# Fitting a minibinder to an immunity repressor

How can a small helical protein cover a surface where oily side chains lie among charged ones? Burying nonpolar atoms is favorable, but polar groups that lose their water need new partners. A site on an immunity repressor poses this problem.

Target sequence: MPQTYIKPTTTIEAYATYRLGRKVTVEEAATSLGLSRTQYWNRRTEEKIGADHVLRAAHYFGLNPVQALVEMGCIPLATLRECVAAWDAEWDAKD

Starting binder, 93 residues: MSAKAVQAVLKILRELALAVANGDFERMKELEREALKYSPKFREVFEAEEKFQREIAELLSSLSEEDKRIFAEGHFEILEEGFLRKVREEERQ

Predicted starting complex, target first:
């Protein structure tokens, strides 16, 4: 179901910490969405962080939004692999 | 491939990323025709991009215009990296 793949599998701050190689706080994640820390925490607790939030947060942190959507589980990995595979088949004989 | 041709293809790919984000299939067909002037292999690439768009159409339709542009930028960067990697491999041979 498309909606089950929209919800992220990890938090914005955890993903950004991983990709940036530095600690990203809950407050920074909130700022990336234009929310107060309390507003962000409430949305996270209520499972109201979706694909649009992931996209905007990735953009704020200078991370690739499409890669973030895939890695946080909002777009199925198979979908991106099919696109990459077709591209590689055009130009890459080894992978 | 010449430097001029590389830049032309990159422009096509940037416009393709925008067309995908907007679900503009007529524009995608137009861009495919342009890309085919450089290689018949782009037919398969554009078919995969259409399938990608259809599979995430609901997500894309839920996005604001600004969010669609953000998506398209990220999508283009992926396409660009893949294409330029291939260009570099050809230049080494």

All structures here are computed, as is every verdict on whether binding rises, falls or holds; nothing is measured. Each mutant is built on and compared with the working design, the highest-ranked sequence up to that point.

## p.Lys51Asn and p.Lys86Met

Binder Lys51 forms a salt bridge with target Glu82, while binder Lys86 bridges to target Asp92 and meets Trp91 through packing and a backbone hydrogen bond. What happens without these charges?

Prediction: The mutant ranks about level and is not kept. Asn51 only grazes target Glu82, and Met86 rests against target Trp87. The salt bridges may be dispensable, or offset by the new packing.

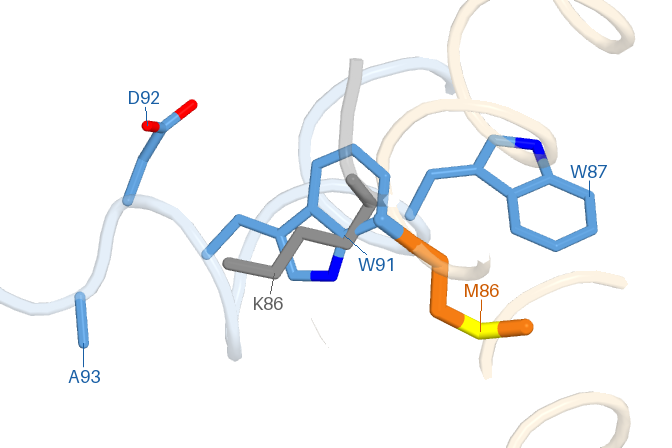
The p.Lys86Met swap near target Trp87, Trp91 and Asp92, with the old side chain gray, the new one orange and target residues blue. Here and below, any dashes link polar atoms that lie close in one sampled model; only those that persist from model to model count as bonds in the text.

## p.His75Phe and p.Glu90Ala

In helix 4, binder His75 brushes target Val66, and binder Glu90 lies against target Trp91. How do nonpolar replacements fare?

Prediction: The pair is predicted to strengthen binding and becomes the working design. Phe75 reaches target Cys83, Ala90 makes no lasting contact, and binder Lys86 trades its salt bridge for contact with target Trp87. A phenyl ring plausibly suits the nonpolar cysteine, but neither swap is tested alone.

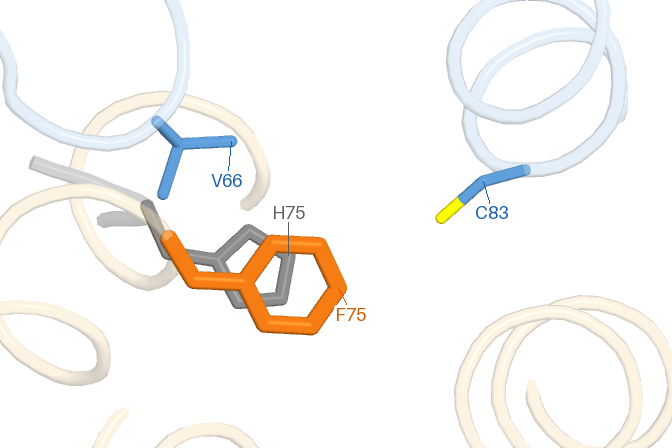
The p.His75Phe swap with target Val66 and Cys83.

## p.Glu49Val and p.Lys86Ala

Binder Glu49, in helix 3, skims target Cys83. Binder Lys86 lies along target Trp87 and hydrogen-bonds to its backbone. Do shorter, oilier side chains matter?

Prediction: Binding is computed to hold steady, and neither swap stays. Val49 meets target Cys83, and Ala86 touches target Trp87 and Trp91, perhaps balancing the lost hydrogen bond.

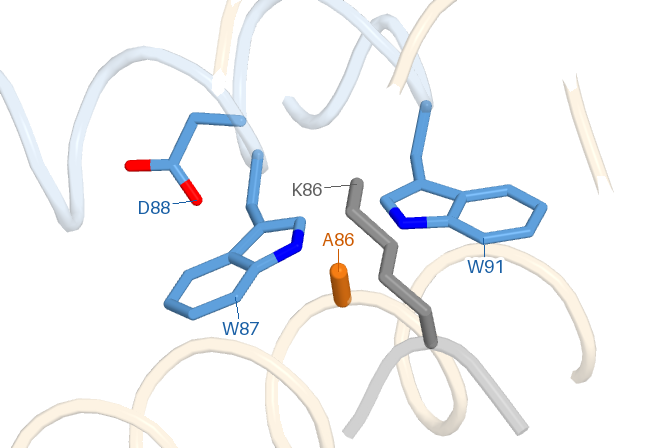
The p.Lys86Ala swap with target Trp87, Asp88 and Trp91.

## p.Gly82Leu

Binder Gly82, in helix 4, makes only glancing contact with target Trp87. What does a side chain do here?

Prediction: The calculation favors leucine, which joins the working design. It nestles against target Val84 and Trp87, probably covering nonpolar surface that glycine leaves open. Leucine also generally suits helices better.

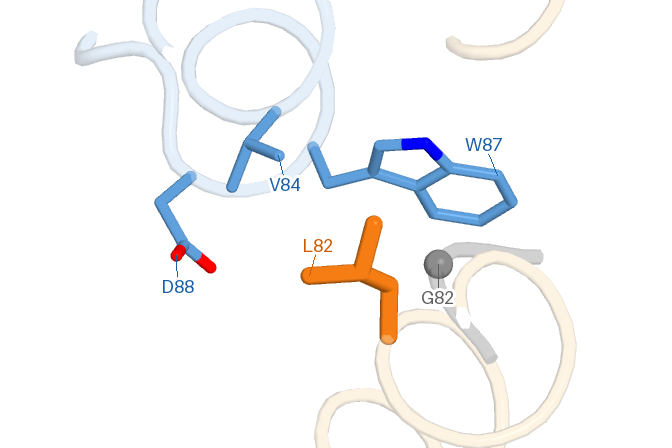
The p.Gly82Leu swap with target Val84, Trp87 and Asp88.

## p.Lys4Glu

Binder Lys4, in helix 1, lies away from the interface. Does reversing its charge register?

Prediction: The ranking is essentially unchanged, so lysine stays. Glu4 is likewise out of the target's reach, which likely explains the indifference.

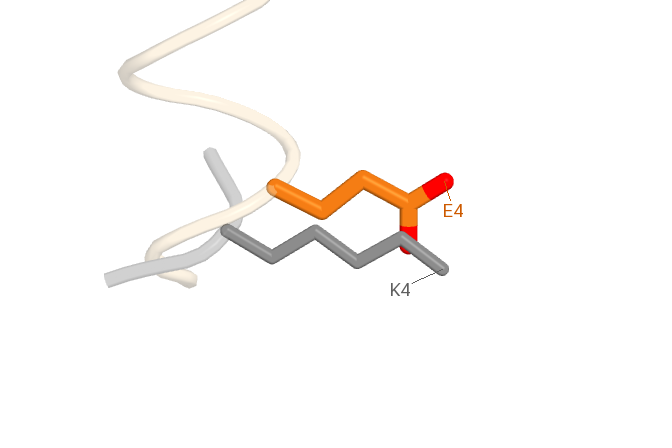
The p.Lys4Glu swap, with no target residue near enough to draw.

## p.Lys86Gln

Binder Lys86 hydrogen-bonds to the backbone of target Trp87. How does a neutral amide compare?

Prediction: The two rank alike, and lysine remains. Gln86 preserves the bond and also touches target Trp91, suggesting that a positive charge is unnecessary here.

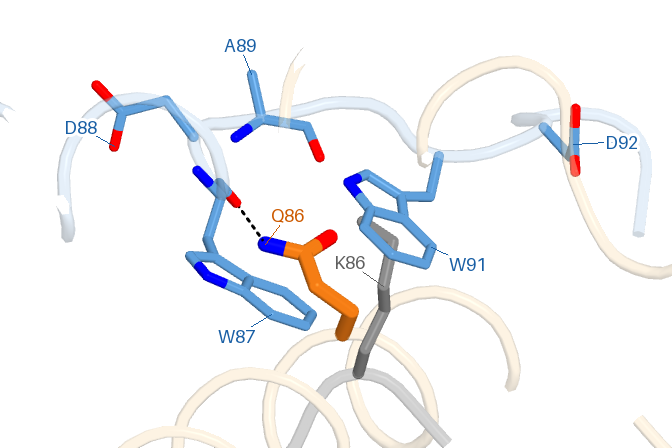
The p.Lys86Gln swap with target Trp87, Asp88 and Trp91.

## p.Glu58Ser and p.Leu82Met

Binder Glu58, in helix 3, just reaches target Gln3, while binder Leu82 covers target Val84 and Trp87. What follows from a small hydroxyl and a flexible thioether?

Prediction: The calculation shows no preference, and the mutant is set aside. Ser58 hydrogen-bonds to the backbone of target Gln3, while Met82 keeps only Trp87. Methionine may be an adequate nonpolar substitute, or the swaps may offset each other.

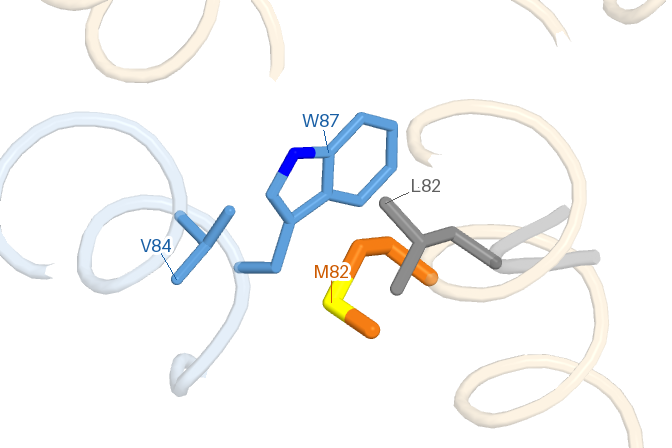
The p.Leu82Met swap with target Val84 and Trp87.

## p.Glu49Arg and p.Phe71Arg

Binder Glu49 lightly contacts target Cys83 and Trp87. Binder Phe71, in helix 4, sits against target Leu55, Val66 and Leu69. How does arginine fare at both positions?

Prediction: The mutant ranks far worse and is dropped. The calculation cannot place it reliably on the target, so its contacts are unknown. Putting a charge into the oily patch around Phe71 is a likely cause, though Arg49 may contribute.

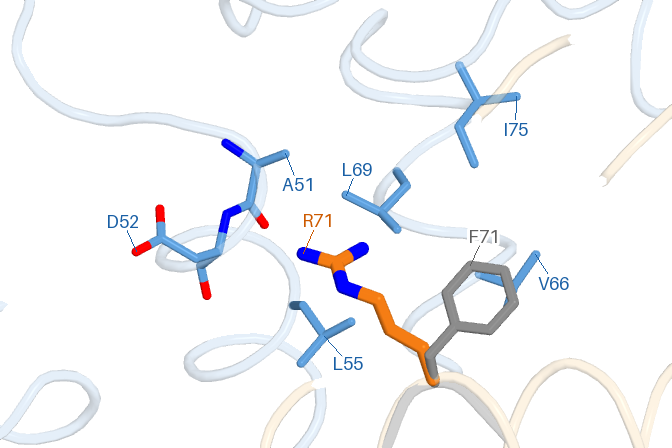
The p.Phe71Arg swap, laid onto the earlier design's pose, with target Leu55, Val66 and Leu69.

## p.Arg85Tyr

Binder Arg85, in helix 4, grazes target Asp88. What difference does an aromatic ring make?

Prediction: Computed binding is about the same, and arginine stays. Tyr85 finds no consistent partner, so the marginal charge pairing apparently adds little.

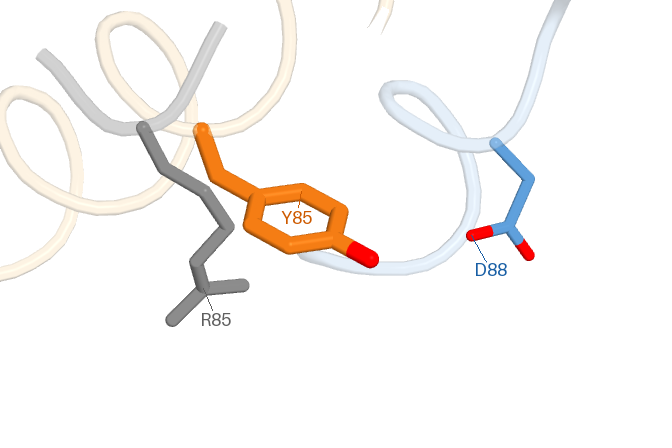
The p.Arg85Tyr swap with target Asp88.

## p.Val45Ile

Binder Val45, in helix 3, rests on target Ala86 and Trp87. Does one more carbon count?

Prediction: The mutant roughly ties and is not adopted. Ile45 keeps both partners and reaches target Trp91, so there seems to be room but little to gain.

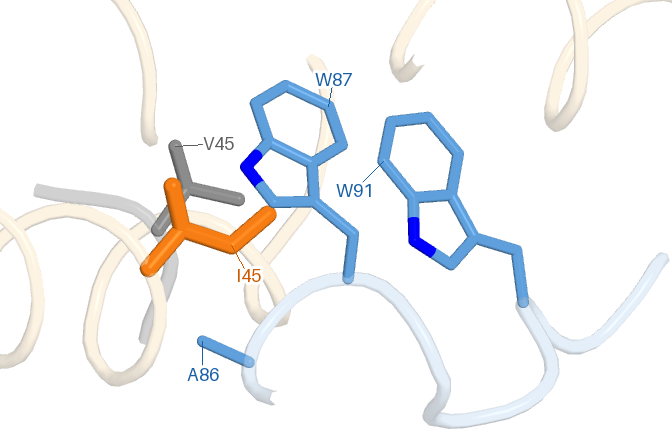
The p.Val45Ile swap with target Ala86, Trp87 and Trp91.

## p.Glu26Lys

Binder Glu26, in helix 2, has no regular partner on the target. What does the opposite charge do?

Prediction: The ranking hardly moves, and glutamate remains. Lys26 also stays clear of the target, probably too distant to matter.

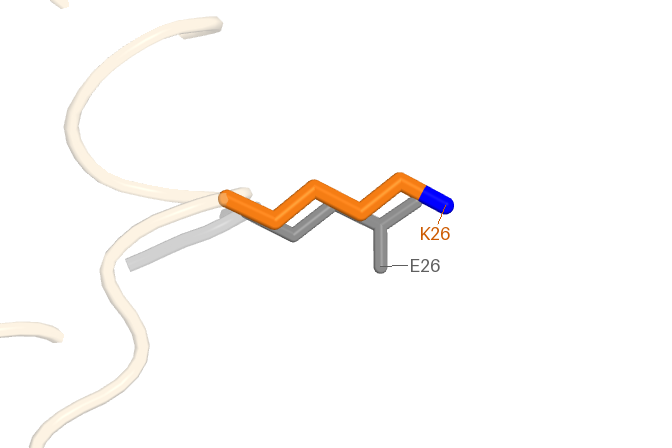
The p.Glu26Lys swap, with no target residue within drawing range.

## p.Glu44Leu and p.Phe71Leu

Binder Glu44, in helix 3, skirts target Ala86 and Ala89. Binder Phe71 spans target Leu55, Val66 and Leu69. How does leucine serve in each place?

Prediction: The pair is predicted to weaken binding and is discarded. Leu44 remains peripheral, while Leu71 retains only target Leu55. The patch probably needs the ring's breadth as well as its oiliness, although the swaps are not separated.

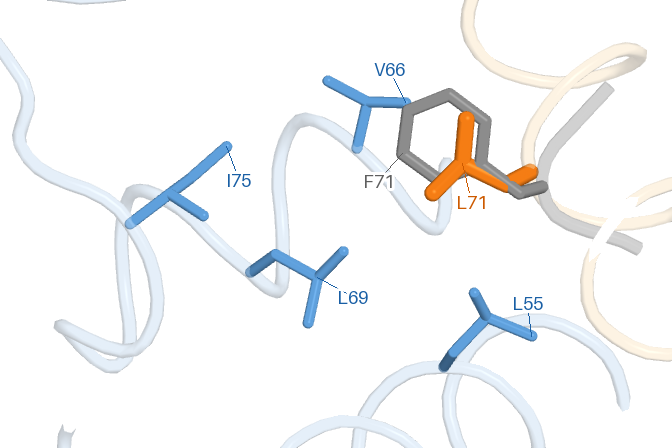
The p.Phe71Leu swap with target Leu55, Val66 and Leu69.

## p.Ser39Met and p.Phe83Val

Binder Ser39, in a loop, brushes target Trp91, and binder Phe83, in helix 4, leans on target Trp87. What comes of redistributing this bulk?

Prediction: The mutant is inferior by the score, so the working design stands. Met39 and Val83 both contact target Trp91, but position 83 leaves Trp87, and binder Lys41 leaves Trp91. Losing the contact between aromatic rings may be the cost, though either swap could be responsible.

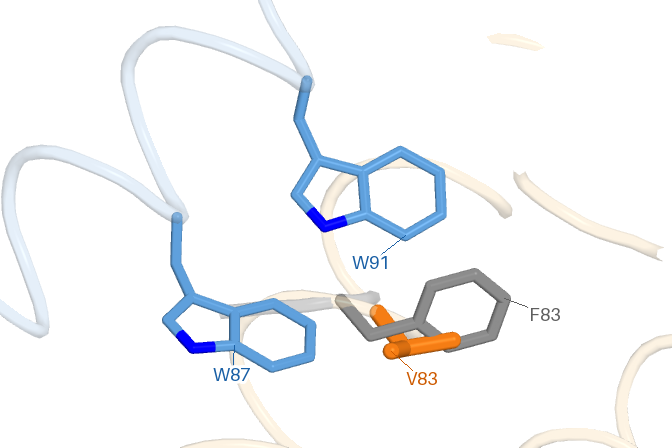
The p.Phe83Val swap with target Trp87 and Trp91.

## p.Arg85Lys

Binder Arg85 lies at the fringe of target Asp88. Does the kind of positive group matter?

Prediction: Lysine ranks about equally and is not retained. Like tyrosine, it makes no persistent contact, again suggesting a peripheral position.

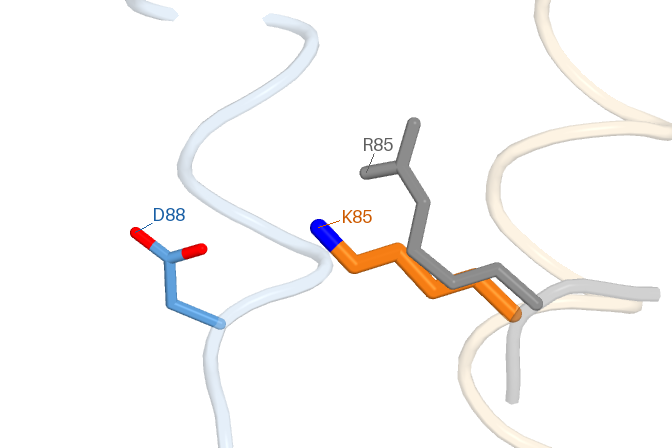
The p.Arg85Lys swap with target Asp88.

## p.Pro40Arg

Binder Pro40, at the start of helix 3, does not engage the target. What does a long, charged side chain change?

Prediction: Binding is expected to stay similar, and proline is kept. Arg40 just reaches target Asp95, at the chain's end, a contact probably too loose to count.

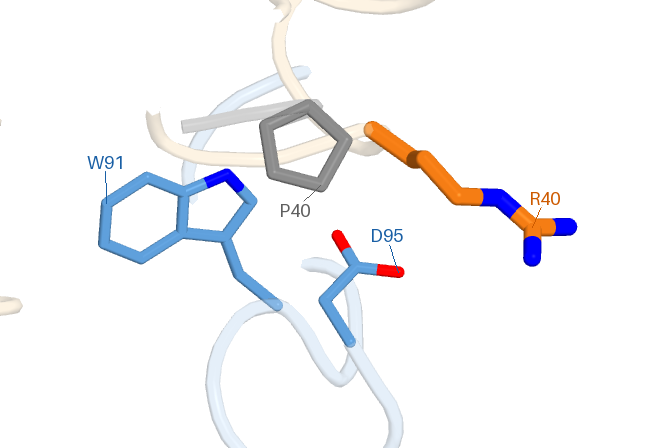
The p.Pro40Arg swap with target Trp91 and Asp95.

## p.Asp67Phe and p.Ile70Leu

In helix 4, binder Asp67 lies against target Leu55 and Arg56, near the similarly charged Asp52. Binder Ile70 contacts target Leu55, His59 and Pro65. How do a ring and an isomer perform?

Prediction: Together they are predicted to diminish binding, and neither is kept. Phe67 meets target Asp52, Leu55 and Arg56, but Leu70 keeps only His59, and binder Phe71 loses Leu55. Disturbed packing may outweigh the relief of charge repulsion, with the blame unassigned between the swaps.

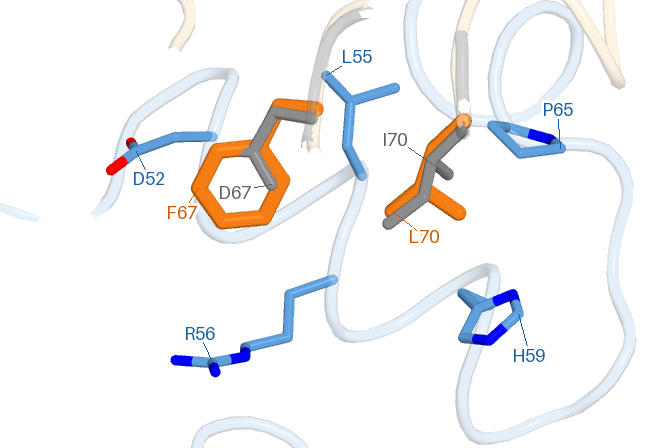
The p.Asp67Phe and p.Ile70Leu swaps with target Asp52, Leu55, Arg56, His59 and Pro65.

## p.Gly74Tyr

Binder Gly74, in helix 4, hydrogen-bonds through its backbone to target Asn64. What does a side chain do here?

Prediction: The calculation strongly disfavors tyrosine, and glycine stays. Tyr74 presses against target Asn64 and Pro65, while both the backbone bond and binder Glu77's hydrogen bond to Asn64 disappear. The ring probably prevents the close approach these bonds require.

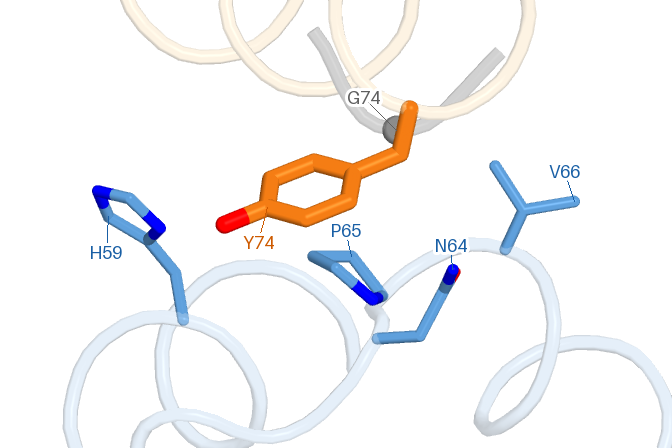
The p.Gly74Tyr swap with target Asn64, Pro65 and Val66.

## The resulting design

The best design overall carries p.His75Phe, p.Gly82Leu and p.Glu90Ala. It ranks better than the start, and its interface is predicted with confidence.

Final sequence: MSAKAVQAVLKILRELALAVANGDFERMKELEREALKYSPKFREVFEAEEKFQREIAELLSSLSEEDKRIFAEGFFEILEELFLRKVREAERQ

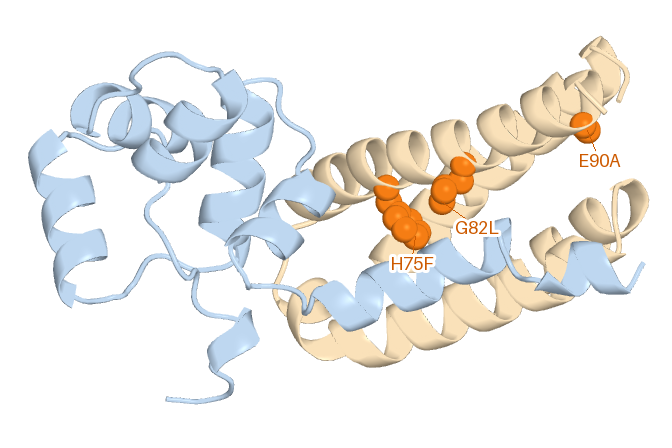
The whole final complex, with the target pale blue, the binder pale orange and side chains that differ from the start as orange spheres.

## What this target wants

The predictions favor nonpolar coverage of two regions, chiefly by binder helix 4 with support from helix 3. Around target Leu55, Pro65, Val66 and Leu69, they favor keeping the broad ring of binder Phe71 and the branched Ile70. Around target Cys83, Val84 and Trp87, they favor binder Phe75 and Phe83, with a sizable nonpolar side chain such as leucine at binder position 82. Only that leucine's benefit is isolated; the evidence for the others comes from paired swaps.

At target Asn64, the predictions favor leaving binder Gly74 small, preserving its hydrogen bond and that of binder Glu77. Charge changes at binder positions 4, 26, 40, 85 and 86 make little computed difference. The changes to avoid appear to be bulk at binder position 74, charge at 71, smaller side chains at 71 or 83, and reshaping 67 and 70 together.